# A minibinder against a Brassicaceae zinc-binding domain protein

The surface this binder covers is mostly helical, with aromatic and leucine side chains lying among arginines. It belongs to a reverse transcriptase zinc-binding domain-containing protein from Brassicaceae. Every structure and outcome here is a computational prediction, and none is measured.

Target sequence: MLNWNVVVDYSCVLCRQPLESRGHLFFTCLYSAEIWTALTCKLLTHKFTTYWDSIIKLLTDRSLGLERLFLTRYTFQLTLHSIWKERNGRRHGEMHASSAQQIRVLDKPFRNRVSSIGEQGDKRYDACMQVWFGSR

The starting design is an 81-residue minibinder: MKTLEELEKESAEKLLKEAKELKKEAEKFDDEIIDELYDRAIKLIKQVIKDLSDDDKFVERMSLLVEALDILYEAEERANQ

Here is the predicted structure of the unmutated complex.
Amino acid sequence: MLNWNVVVDYSCVLCRQPLESRGHLFFTCLYSAEIWTALTCKLLTHKFTTYWDSIIKLLTDRSLGLERLFLTRYTFQLTLHSIWKERNGRRHGEMHASSAQQIRVLDKPFRNRVSSIGEQGDKRYDACMQVWFGSR
Amino acid sequence: MKTLEELEKESAEKLLKEAKELKKEAEKFDDEIIDELYDRAIKLIKQVIKDLSDDDKFVERMSLLVEALDILYEAEERANQ
């Protein structure tokens, strides 16, 4: 009869550095930082940060303006979901997606969300798409 | 150094307090739509606080907070018209 040896591995399944934590995952982990940076550094410019407390403050920073604040909030939601799903998938033996693959696929749900707002006649749709494309 | 969980709790509790203060200040407008927007936002933030101990709901909680922030923004925009 085979005995299972349970090894408790606290390392991050995304970047393999020792000790995963939520503070590591969002967004000092090299994997998650690459995704967040690629999606938001040109959007946020001088306000770009990978530190959670600073990001949370950005979610209420009206100086970003309507379009950039909406884009920051939605990108934050998408990125959290994508990273959390990938991390849980890897812990359960699922296939890995690279950070580059995640960056490529996250654009589509974003476009769909902004398109849905535009179908409701909200003028923010046109401006958000222009800001998004211009910050890519 | 505070953990991410401690930061989440502090942020949610601060937002709840601010939303309640904004609702009270907005009563002067006598506008049922503004009152309803604040009530919706407060309900979402209370749900986040209720679920803080459930690690599996972390991403769901963050989505609720973002929705609440969007609603608070809309309420303030309406109040400033």

The binder's helix 3 lies along this surface, while helix 1 and a loop approach target Arg22. Substitutions are always in the binder, and each mutant is built on the running best, initially the starting design.

## The nonpolar face of helix 3

With Val66→Asn, the running best is predicted to remain by far the better binder. Val66 rests against target Arg73, Phe76 and Gln77, whereas the mutant cannot be placed reliably. An amide is similar in size to valine but probably pays too much for shedding water here.

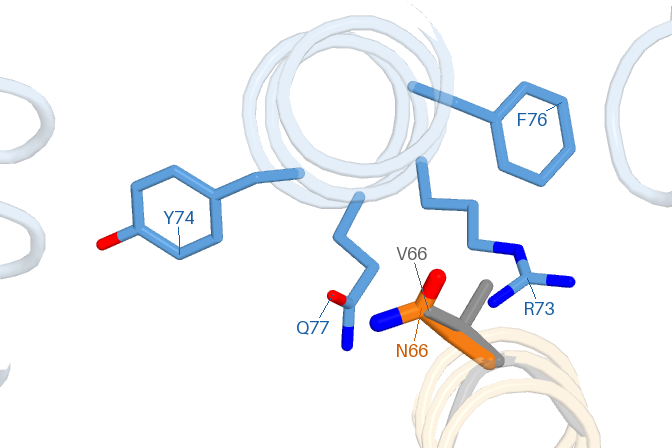
Val66→Asn overlaid on the earlier pose near target Arg73, Phe76 and Gln77, with the old side chain gray, the new one orange and target residues blue. Each close-up shows one of several predicted models, with close polar atoms joined by dashes; the description keeps to bonds found in a majority of the models.

Once Val59→Phe is made, the modelled interaction is severely undermined. Val59 nestles against target Leu80, His81 and Trp84, and the mutant has no trustworthy pose. The ring may be too bulky for the space.

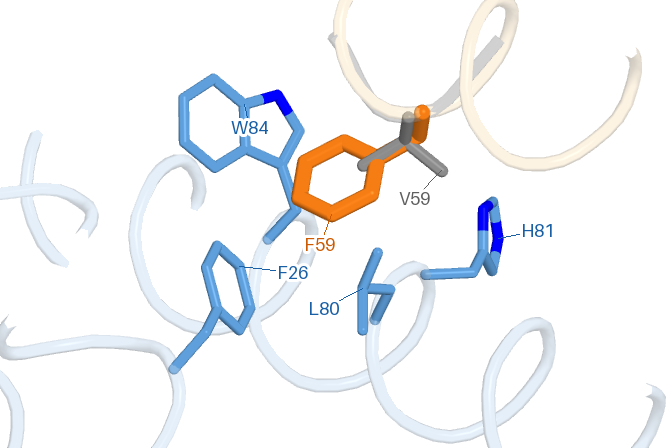
Val59→Phe overlaid on the earlier pose near target Leu80, His81 and Trp84.

Against the running best, Phe58→Thr likely loses heavily on predicted binding. Phe58 lies against target Arg22, Phe26 and Trp52. The mutant's placement is uncertain, plausibly because a short, polar threonine cannot cover that aromatic patch.

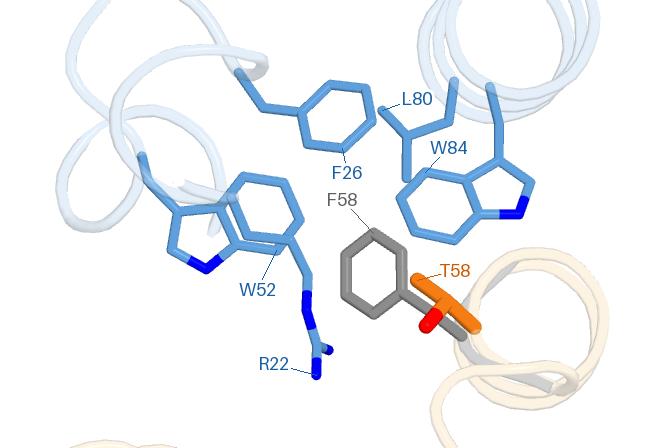
Phe58→Thr overlaid on the earlier pose near target Arg22, Phe26 and Trp52.

Bottom line on Phe58→Asn with Tyr73→Glu: poorer predicted binding. The binder shifts to a different pose. Asn58 leaves the aromatic patch to hydrogen-bond with target Arg73, while Glu73 trades tyrosine's contacts with target Arg62, Leu66 and Leu69 for salt bridges to Arg87 and Arg91. Neither substitution can be blamed separately.

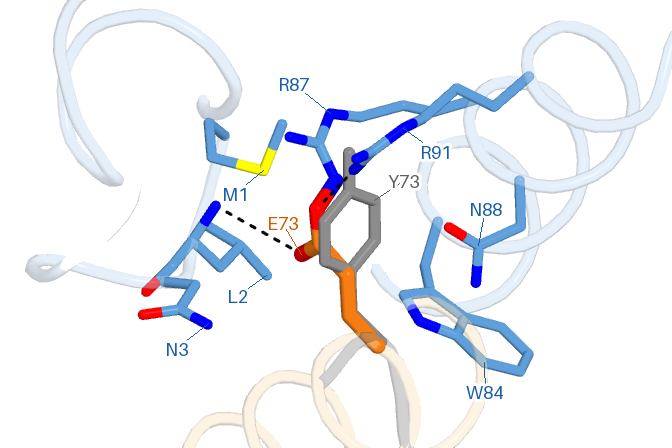
Tyr73→Glu, with the old binder overlaid on the new pose near target Trp84, Arg87 and Arg91.

## Around target Arg22 and Arg62

Relative to the running best, Glu5→Gln with Glu76→Asp seems to strongly disfavor the modelled complex. Glu5 and Glu76 form salt bridges with target Arg22 and Arg62, respectively. One substitution removes a charge and the other shortens a side chain, and together they leave the pose unresolved.

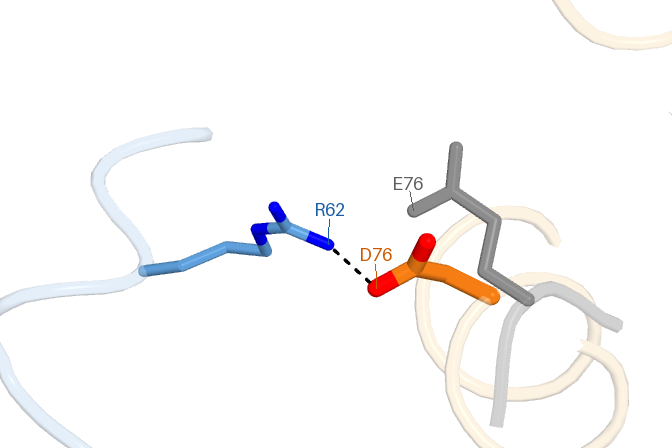
Glu76→Asp beside target Arg62.

If Glu77→Lys goes ahead, the running best is expected to be much the better binder. Glu77, on helix 3, only grazes target Arg62, yet the mutant finds no dependable pose. So light a contact does not explain the loss, though positive charge near arginines may be unwelcome.

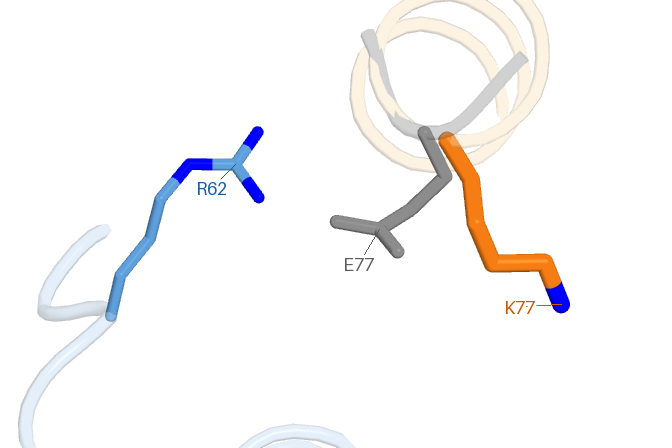
Glu77→Lys overlaid on the earlier pose beside target Arg62.

Once Leu4→Tyr is made, the predicted interaction is essentially preserved. Like leucine, tyrosine leans from helix 1 onto target Arg22, Gly23 and Trp52. There appears to be room for a ring but no reward, so Leu4 stays.

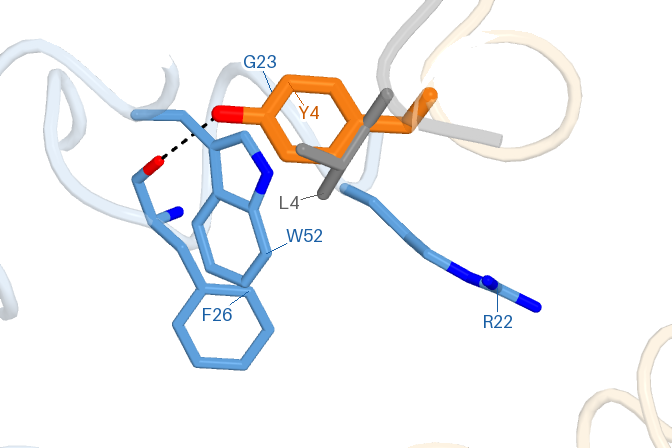
Leu4→Tyr near target Arg22, Gly23 and Trp52.

Against the running best, Tyr73→Asp likely wins on predicted binding and is carried forward. Tyrosine's packing against target Arg62, Leu66 and Leu69 gives way to salt bridges with Arg62 and Arg73. Binder Glu77 also pairs with target Arg124, while binder Leu69 loses its backbone hydrogen bond to target Arg73. A compact acid seems to suit this basic cluster better than a ring.

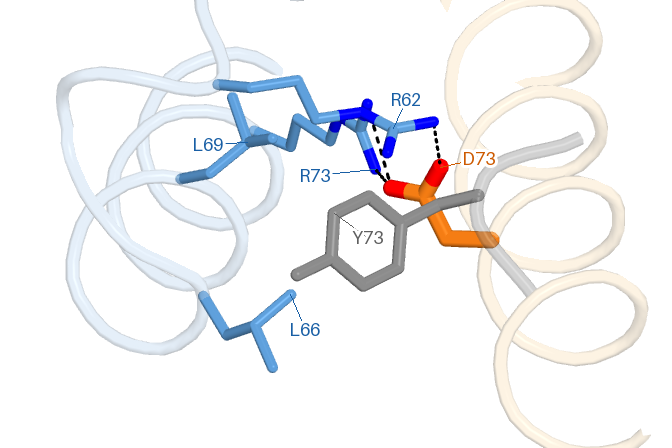
Tyr73→Asp among target Arg62, Leu66, Leu69 and Arg73.

Bottom line on Glu5→Arg: weaker computed binding. The salt bridge to target Arg22 disappears, and Arg5 finds no lasting partner, presumably because like charges repel. Added packing between binder Met62 and target Phe76 does not compensate.

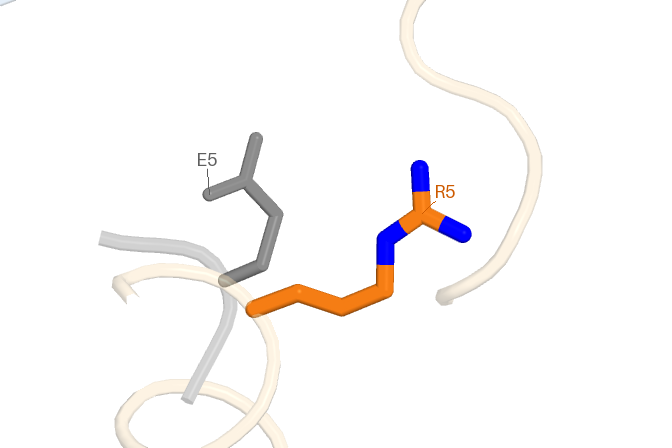
Glu5→Arg, with the old binder overlaid on the new pose and no target residue close enough to draw.

Relative to the running best, Glu76→Asp alone seems to leave the modelled complex about as favorable. The shorter acid still pairs with target Arg62, and Glu76 stays. This casts suspicion on Glu5→Gln in the earlier pair, although the background has since changed.

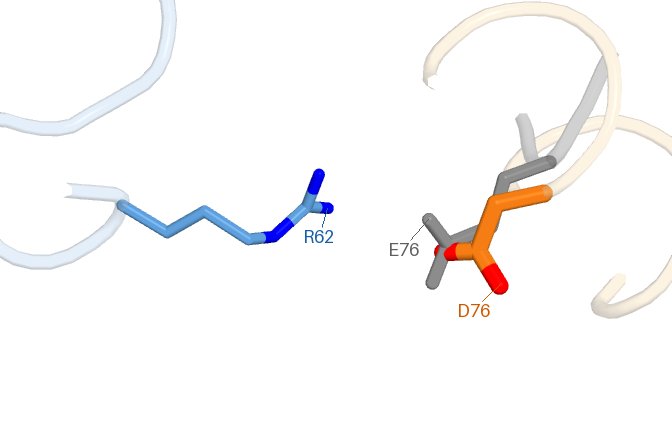
Glu76→Asp next to target Arg62.

## Helix 1 and helix 3 near target Phe26

If Glu5→Leu and Phe58→Met go ahead, the running best is predicted to be far superior. No credible pose emerges. The pair removes both an acid from beside target Arg22 and a ring from against Phe26 and Trp52, and either loss could be responsible.

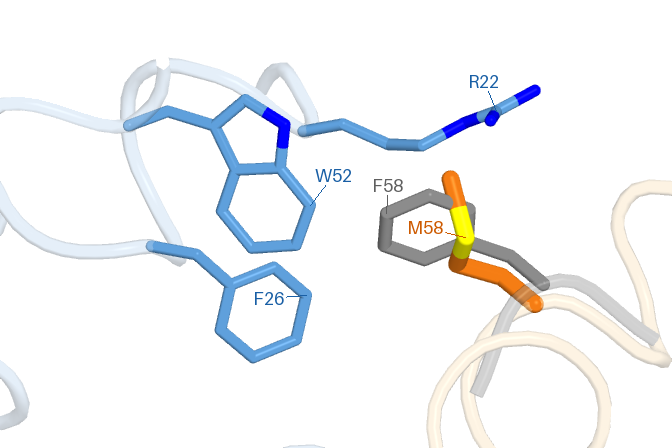
Phe58→Met overlaid on the earlier pose near target Arg22, Phe26 and Trp52.

Once Val59→Ala and Glu77→Ser are made, the computed interaction is weakened. Ala59 still touches target His81 and Trp84 and adds a backbone hydrogen bond to His81, but no longer reaches Leu80. Ser77 gives up the salt bridge to target Arg124. Both losses may contribute, despite new packing of binder Met62 against target Phe76.

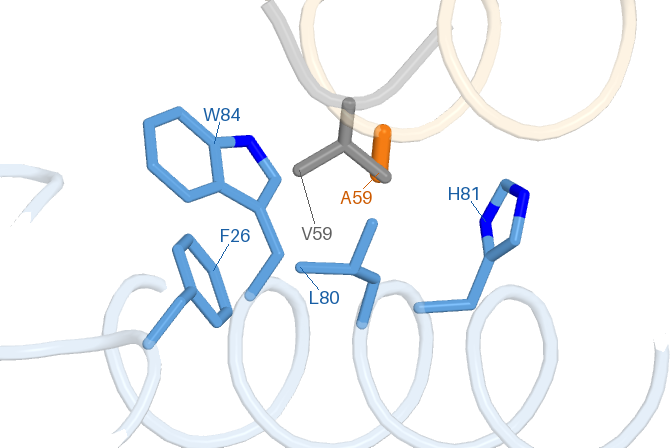
Val59→Ala near target Leu80, His81 and Trp84.

Against the running best, Leu4→Gln likely wins on predicted binding, and it is kept. Leucine sits against target Arg22, Gly23 and Trp52, while glutamine merely brushes Arg22. The contacts do not account for the gain, but nonpolar packing here appears dispensable.

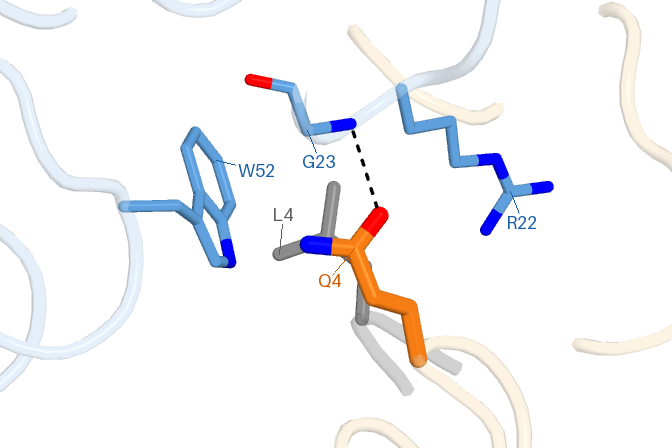
Leu4→Gln near target Arg22, Gly23 and Trp52.

## Polar contacts along helix 3 and the loop

Bottom line on Glu67→Asp with Asp70→Asn: improved predicted binding, and both carry forward. Glu67 has no consistent partner, whereas Asp67 hydrogen-bonds to target Gln77, as binder Ser63 now does too. Asn70 replaces a salt bridge to target Arg73 with a hydrogen bond. The network around Gln77 may be the benefit, but neither substitution is tested alone.

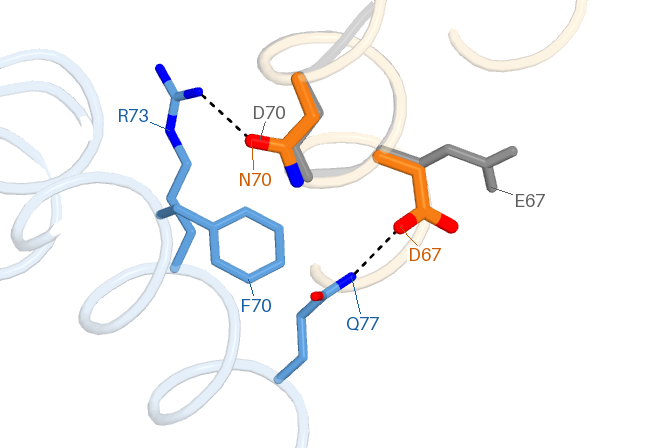
Asp70→Asn and Glu67→Asp near target Phe70, Arg73 and Gln77.

Relative to the running best, Phe58→Glu with Arg61→Tyr seems to disfavor the modelled complex. Glu58 forms a salt bridge with target Arg22, and Tyr61, only skimming that residue, removes a nearby like charge. However, position 58 lets go of target Phe26 and Trp52, binder Asp55 loses target Arg22, and binder Met62 loses target Leu80. Charge pairing apparently cannot repay these losses.

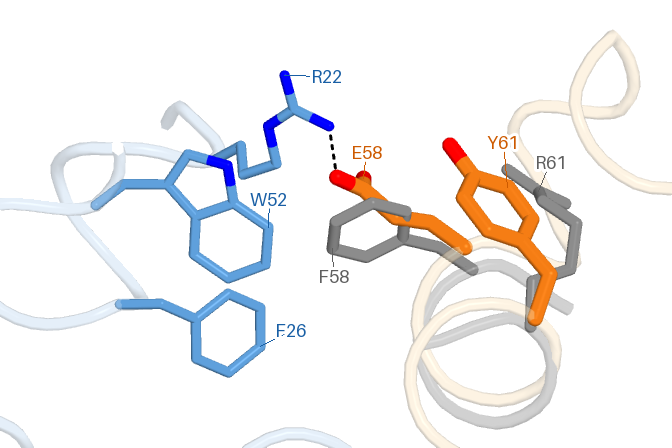
Phe58→Glu and Arg61→Tyr near target Arg22, Phe26 and Trp52.

If Asp55→Arg and Asp73→Asn go ahead, the running best is expected to be roughly matched, so it stays. In the loop, position 55 exchanges its salt bridge to target Arg22 for a glancing contact with Trp84. Asn73 hydrogen-bonds to target Arg62 in place of the salt bridges to Arg62 and Arg73. Unless the effects offset each other, a small polar residue may suffice at binder position 73.

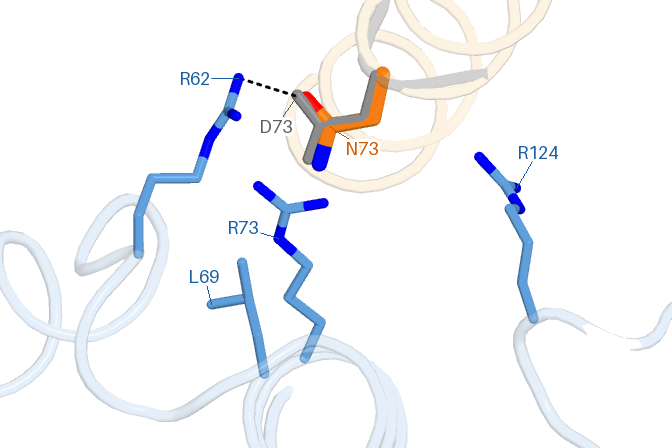
Asp73→Asn near target Arg62, Leu69, Arg73 and Arg124.

Once Asp67→Asn and Leu69→Met are made, the predicted interaction is about the same, and neither is kept. Asn67 retains the hydrogen bond to target Gln77, and Met69 covers target Leu59 and Thr60 as leucine does. Binder Gln4 gains a hydrogen bond to the backbone of target Phe26, and binder Leu7 meets target Asp53, without evident benefit.

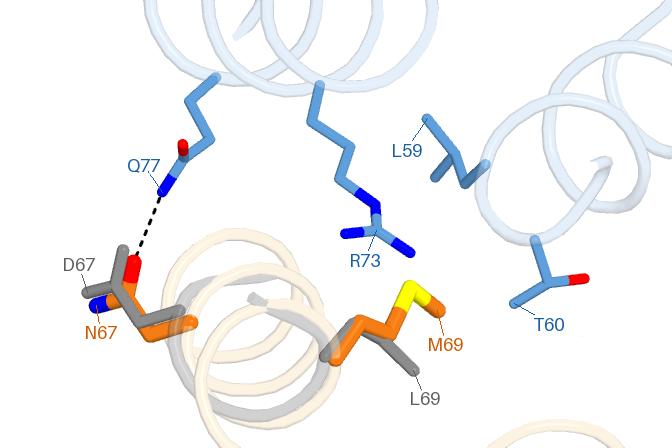
Leu69→Met and Asp67→Asn near target Leu59, Thr60, Arg73 and Gln77.

Against the running best, Phe58→Tyr with Asp67→Glu likely loses by a wide margin on predicted binding. Tyr58 keeps phenylalanine's contacts with target Arg22, Phe26 and Trp52, but Glu67 disengages from target Gln77. Binder Ser63 loses a hydrogen bond to that glutamine, and binder Glu77 its salt bridge to target Arg124. The longer acid, the added hydroxyl or both could be the cause.

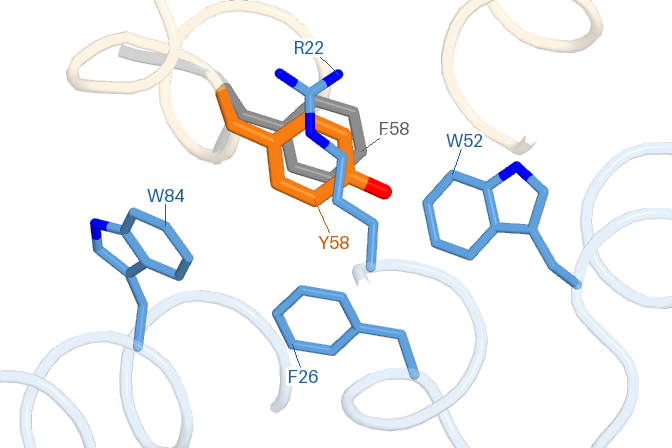
Phe58→Tyr near target Arg22, Phe26, Trp52 and Trp84.

## Helix 2

Bottom line on Asp51→Asn: predicted binding is practically unaffected. Neither side chain engages the target persistently, which probably explains the tie, and Asp51 stays.

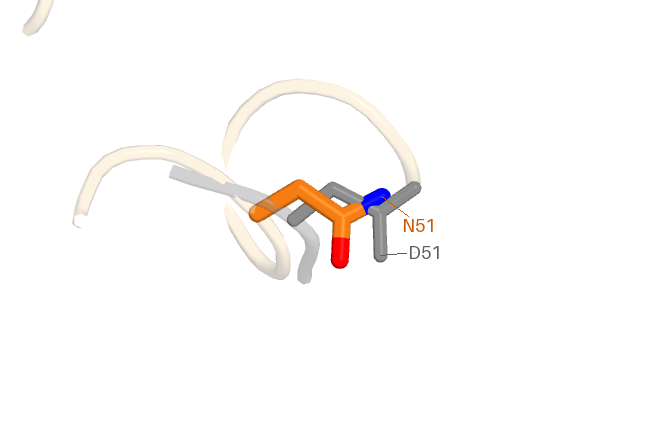
Asp51→Asn, with no target residue close enough to draw.

## What the target asks of a binder

The overall best carries Leu4→Gln, Glu67→Asp, Asp70→Asn and Tyr73→Asp. Its interface is modelled with confidence, and it is predicted to bind far better than the starting design.

Final sequence: MKTQEELEKESAEKLLKEAKELKKEAEKFDDEIIDELYDRAIKLIKQVIKDLSDDDKFVERMSLLVDALNILDEAEERANQ

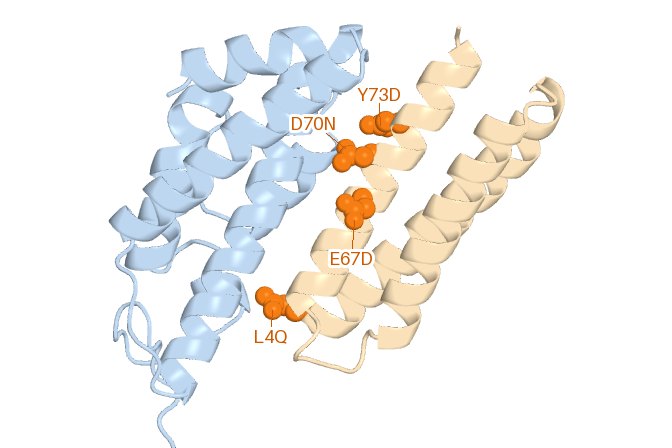
The final complex, with the target pale blue, the binder pale orange and side chains that differ from the start as orange spheres.

The predictions favor a nonpolar core on helix 3: phenylalanine at 58 against target Phe26 and Trp52, valine at 59 against Leu80, His81 and Trp84, and valine at 66 against Phe76. Binder Met62, never varied, and leucine or methionine at 69 complete this face.

Around the core, they favor short polar side chains: aspartate or asparagine at 67 for target Gln77, and aspartate, or perhaps asparagine, at 73 for target Arg62. Binder Asn70 accompanies them, though its own contribution is unknown. Either acid serves at 76, glutamate at 77 reaches target Arg124, and glutamine is preferred to leucine at 4. Glu5 seems worth keeping, since every mutant replacing it fares worse, although its salt bridge is not evident in the final model.

The predictions argue against replacing Phe58, putting a ring at 59 or an amide at 66, and placing positive charge at 5 or 77 against this arginine-rich surface.